Biochemist: What surface does this minibinder cover on the DUF3455 domain-containing protein from Cupriavidus?

Target: MAGALASCASGISAPPELQPPDARGTIAAMHASGVQIYQCRRGNDGRLSWTFLAPEATLKDDTGQRVVRHYAGPTWEAPDGSKVTGKVLQQKAQGPDSIPLLLLQATSTGGTGLLSKTRYVQRLKTEGGVAPAQGCTQEGQENRVPYRADYVFLE

Starting binder: GFYGEYRREFEKFWQYVAAQIQALNRRVKEEGLSPEEAKRQNAELNARLDRELEEFNAEMDRRERRRQ

Co-folded model of the target and the binder:
């Protein structure tokens, strides 16, 4: 009885499709507040639409002791100089008013510190950040859309 | 576009946020604040920083409108 219970993977909050099969543990889980930035661009069909440009967000953990900046790349950077850039592996819709949940694989890391051993990043519990459903009419116009999310850094 | 200016200003804001958190961490250590008091002061700081982020973005919206 005790052995079977010890093998349960309790405490994992991400949907199964966003759980990397070879993750070894959680480095940090952080709450993000910021914006998704869109630019009105003309596509090959001649129509204008909102095109994603970059995020800008501040991530803070529950202890209040750690902070991370999230920006283009996508990149996450800590004040200790450590950073990670990722690429999307999987996504899962979170409804029409929220950007999707994501699993990202780290493609590079820099520096030594909090984020140095990151192999995966999860974006979870997303709220907002979706480009306006109405299109755009002015090429080059930018729109910053507020969002919140939790980011989990996995080794 | 405005994104270049926004990105640079956000970086400054983020550095300010990091400095505020680091300053409280130093106070907790140097003044020997109890865990309960440290938790309370961290919660107060985080609430203030959230309000300041809203104010930051409101100011950026105003700058963008003036630039256009």

Structural biologist: Its two helices lie across several strands and adjoining loops. The target offers nonpolar residues such as V35, I37 and P79, alongside charged K60, R69, E142 and R144. All structures and outcomes here are computed, not measured. Each variant is compared with the parent, the best binder so far.

Biochemist: Could W14Y+E64D weaken the interaction?

Structural biologist: Yes, likely by a lot. In the first helix, W14 covers the target's V68, R69, A78 and P79; in the second, E64 forms a salt bridge with the target's R144. Neither smaller replacement keeps a stable contact, perhaps for lack of reach. The binder shifts, and its R7 and E11 lose their bonds to R69.

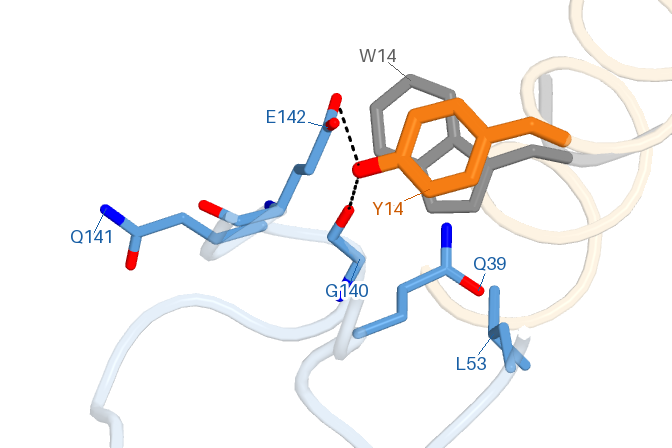
W14Y near target Q39, L53 and E142, with the old binder overlaid on the new pose (old side chain gray, new orange, target blue). Dashes in these pictures mark polar contacts in a single prediction; some don't hold up in repeat predictions, and the text doesn't count them.

Biochemist: What does Y3F+N25K do to affinity?

Structural biologist: It sharply reduces predicted affinity. F3 keeps tyrosine's contacts with the target's I37, L53 and A54 and its backbone hydrogen bond to E142, while K25 still meets the target's Q65. The contacts don't explain the drop.

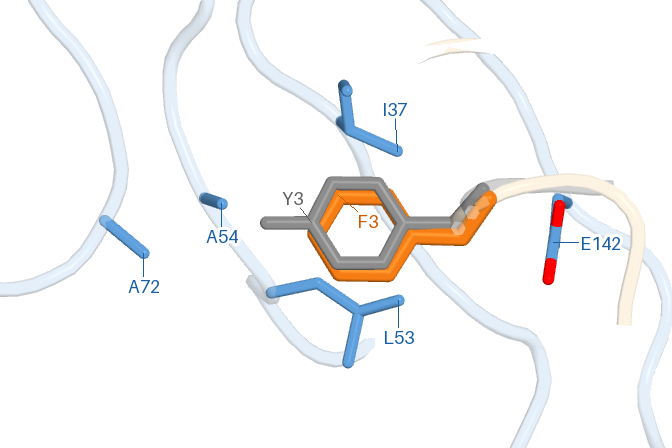
Y3F beside target I37, L53, A54 and E142.

Biochemist: Would F10Y+W14F hurt the binder's grip?

Structural biologist: Yes, modelled binding is much weaker, and the binder cannot be placed reliably. F10 lies against the target's E56 and A57. An added hydroxyl might not fit there, or phenylalanine might cover too little of W14's patch.

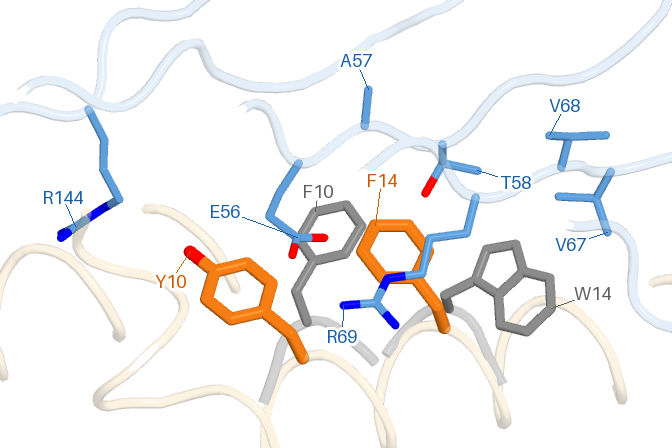
W14F and F10Y overlaid on the parent's pose, near target E56, A57, V68 and R69.

Biochemist: Could Y3L+F10L loosen the complex?

Structural biologist: Yes, probably severely, and the pose is again uncertain. Leucine is hydrophobic, but may not replace the broad rings that meet the target around I37 and A57.

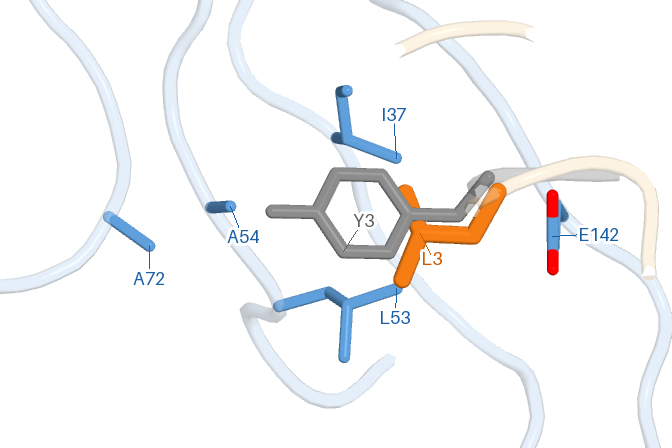
Y3L overlaid on the parent's pose, near target I37, L53 and A54.

Biochemist: How does N25H+E64L affect affinity?

Structural biologist: Predicted affinity falls steeply. H25 loses asparagine's contact with the target's Q65. L64 rests against the target's E142 and R144 but cannot form a salt bridge, which may outweigh removing a negative charge near E142.

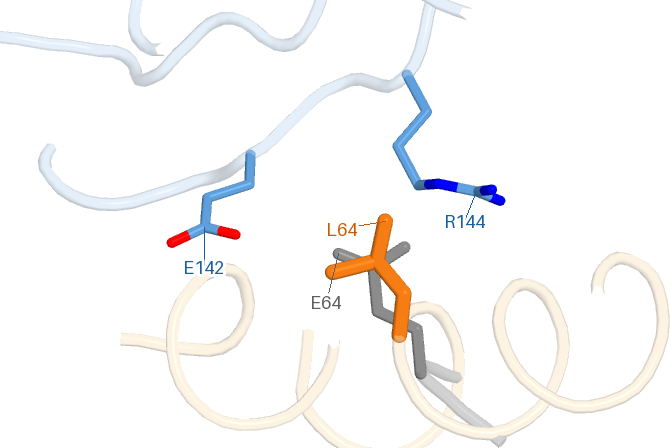
E64L beside target E142 and R144.

Biochemist: Would N42D+M60Q cost the binder its hold?

Structural biologist: It is expected to weaken it greatly, and no dependable pose emerges. In the second helix, N42 hydrogen-bonds to the backbone of the target's T63, and M60 only grazes the target's R144. Aspartate cannot donate a hydrogen bond as asparagine does, which may matter.

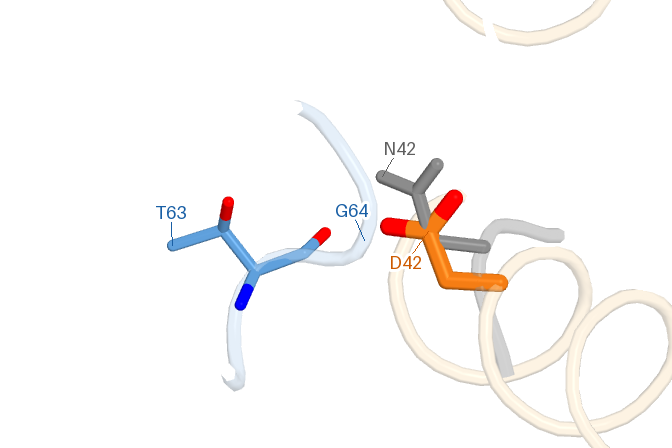
N42D beside target T63 and G64.

Biochemist: Could Y6F+E64K weaken binding?

Structural biologist: Yes, likely by a wide margin. F6 retains tyrosine's contacts with the target's V35, I37, E56 and R144. K64 trades the R144 salt bridge for a hydrogen bond to the target's E142 backbone. The charge reversal is a plausible culprit, though it isn't isolated.

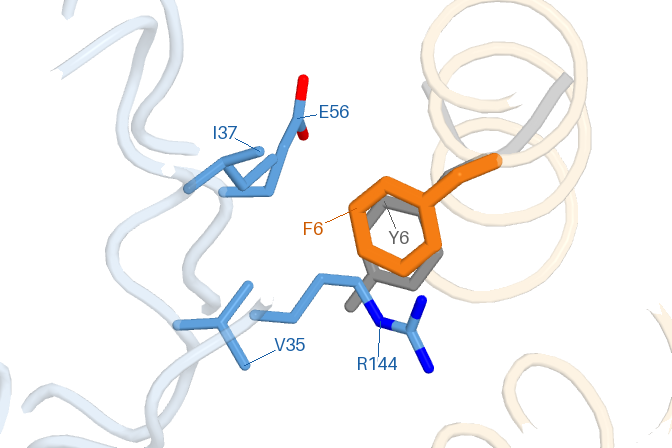
Y6F among target V35, I37, E56 and R144.

Biochemist: What happens to affinity with Y6L+I21V?

Structural biologist: It drops heavily in the prediction. L6 keeps the target's I37 and R144 but loses V35 and E56, suggesting that a ring spans this patch better. V21, like isoleucine, touches the target's Q65 and V67.

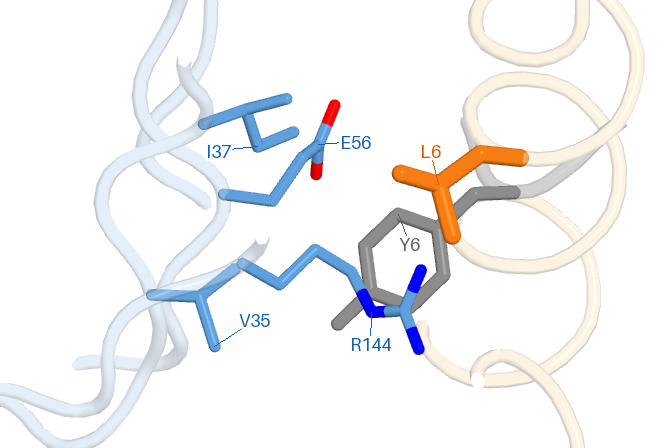
Y6L with target V35, I37, E56 and R144.

Biochemist: Would Y3I+N25Q hurt the grip?

Structural biologist: Yes, it should be far weaker. Q25 gains a hydrogen bond to the target's Q65 backbone. I3 keeps the target's I37 and E142 but misses its L53 and A54, so the branched side chain may underfill tyrosine's site.

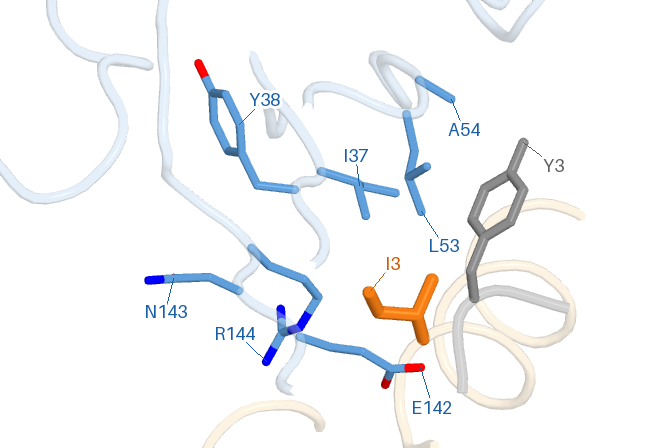
Y3I near target I37, L53, A54 and E142.

Biochemist: Could F2L+E64R undermine the interaction?

Structural biologist: Yes, the expected loss is large. F2 rests on the target's R144 and makes a backbone hydrogen bond to its E142, whereas L2 merely brushes E142. R64 puts a positive charge beside R144, probably replacing attraction with repulsion.

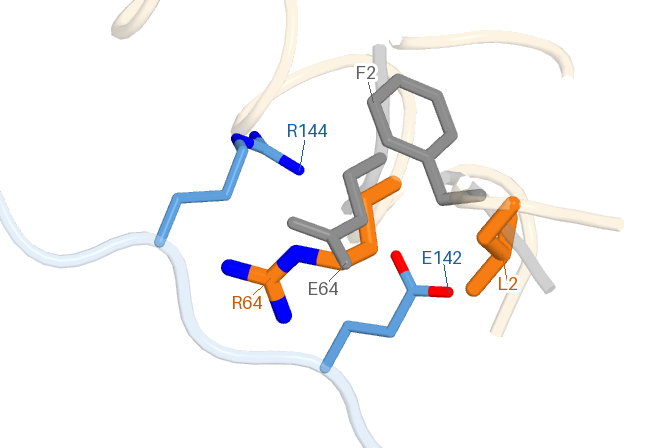
E64R and F2L beside target E142 and R144.

Biochemist: What does F2H+D61F do to affinity?

Structural biologist: It lowers computed affinity greatly. H2 touches the target's E142 but loses the hydrogen bond and the R144 contact. F61 gives up aspartate's salt bridge and scarcely reaches R144. Both mutations take a partner from that arginine, so either could be responsible.

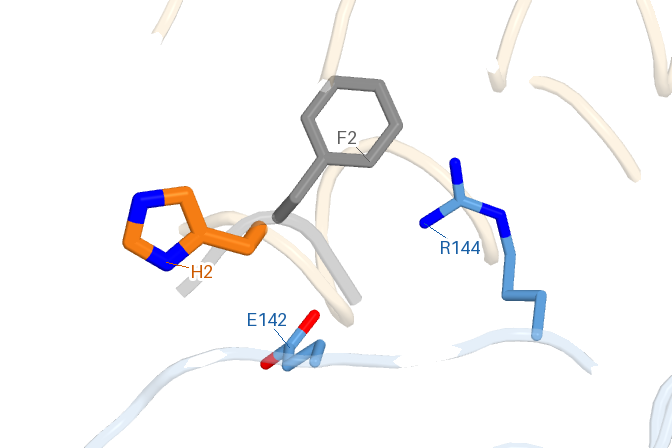
F2H near target E142 and R144.

Biochemist: Would W14I+I21R impair binding?

Structural biologist: Yes, predicted binding is weaker, and the binder sits differently. I14 leaves tryptophan's patch and only skims the target's G128 and P146. R21 leaves the target's Q65 and V67 and hydrogen-bonds to its N143. Losing hydrophobic bulk may unseat the first helix.

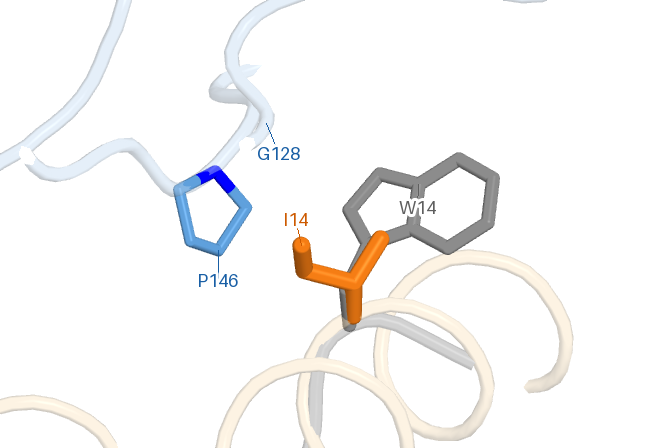
W14I near target G128 and P146, with the old binder overlaid on the new pose.

Biochemist: Could Y6F+A18V weaken the interaction?

Structural biologist: Unlikely; it should strengthen it, and this variant becomes the parent. F6 keeps tyrosine's neighbors, and V18, like alanine, meets the target's P79. Valine may fit the proline more snugly, and the hydroxyl at position 6 seems dispensable, but neither mutation is isolated. The gain comes despite losing the binder's R7 bond to R69 and its N25 contact with Q65.

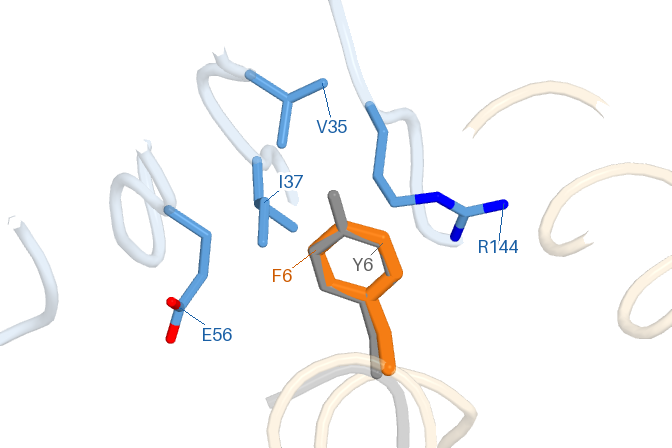
Y6F among target V35, I37, E56 and R144.

Biochemist: How does E11K+V18A change affinity?

Structural biologist: It cuts predicted affinity sharply. The binder adopts another pose, where K11 pairs with the target's D97 in place of glutamate's bridge to R69, and A18 has no lasting contact. Either the reversed charge or reduced bulk against the target's P79 could contribute.

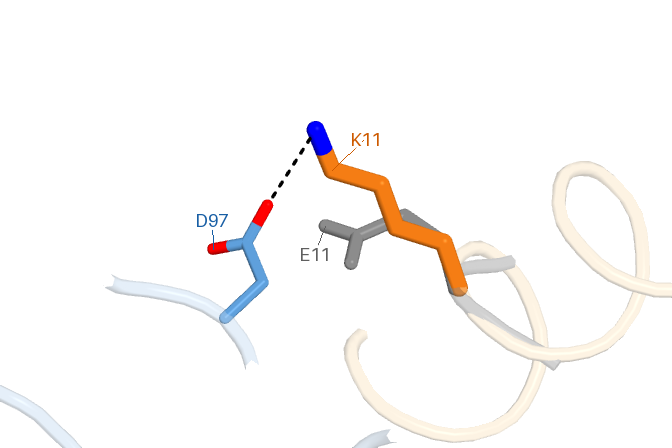
E11K near target D97, with the old binder overlaid on the new pose.

Biochemist: Would F2Y+L49V hurt the grip?

Structural biologist: Yes, badly in the prediction. Y2 loses phenylalanine's hydrogen bond to the target's E142 and its contact with R144, while position 49 stays marginal to the target's K60. The pose shifts and F6 leaves the target's V35. Even an added hydroxyl may be awkward at position 2.

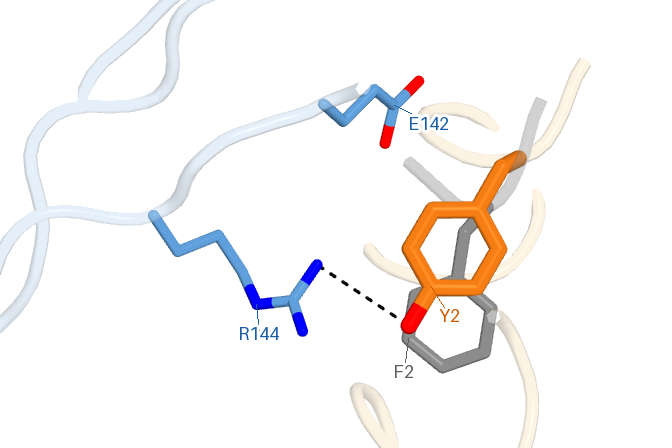
F2Y near target E142 and R144.

Biochemist: Could N42Y+N57L weaken binding?

Structural biologist: Unlikely; it should improve it, so both mutations enter the parent. Y42 gives up the hydrogen bond to the target's T63 and lies against its G64 and Q65. L57 settles onto the target's V35, which asparagine hardly reaches, and the binder's N46 gains a hydrogen bond to the target's K60. Better nonpolar coverage may explain the gain, and that T63 bond appears replaceable.

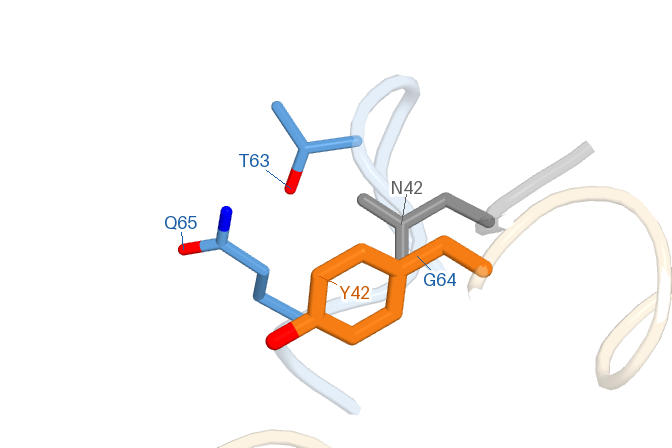
N42Y beside target T63, G64 and Q65.

Biochemist: What does E11K+K29R do to affinity?

Structural biologist: It leaves predicted affinity about the same, and the parent stays. K11 loses the salt bridge but still lies against the target's R69, and position 29 stays out of steady contact. So that bridge seems optional here. This casts suspicion on V18A in the earlier E11K variant, though the parents differ.

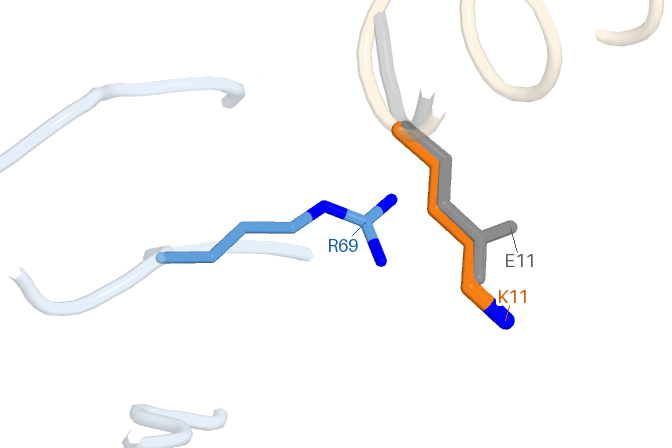
E11K beside target R69.

Biochemist: Which design is best overall, and what does this target want?

Structural biologist: The best carries Y6F+A18V+N42Y+N57L, with a confidently modelled interface and better predicted binding than the start.

Final binder: GFYGEFRREFEKFWQYVVAQIQALNRRVKEEGLSPEEAKRQYAELNARLDRELEEFLAEMDRRERRRQ

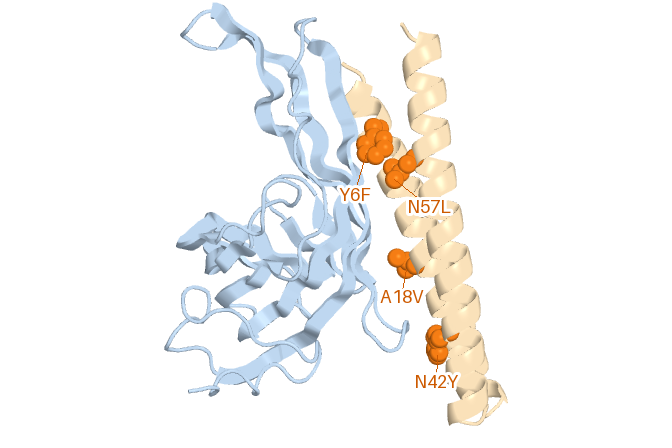
The final complex, with the target pale blue, the binder pale orange and side chains that differ from the start as orange spheres.

Structural biologist: The predictions favor an aromatic face on the binder's first helix: F2 against the target's R144, Y3 over its I37, L53 and A54, F6 across V35 and I37, F10 on E56 and A57, and W14 between V68 and P79. Farther along, they favor nonpolar V18 and I21 against the target's P79 and V67.

On the second helix, they favor Y42 at the target's G64 and Q65 and leucine at 57 against its V35. Acidic D61 and E64 pair with the target's R144, while N46 and D50 engage its K60. The charge at binder position 11 seems more negotiable.

They argue against replacing the rings with aliphatic side chains, shrinking W14, or removing the acids beside R144. Even conservative aromatic swaps at 2, 3 and 10 appear only in variants that fare poorly. Because the mutations come in pairs, each single-position preference remains an inference.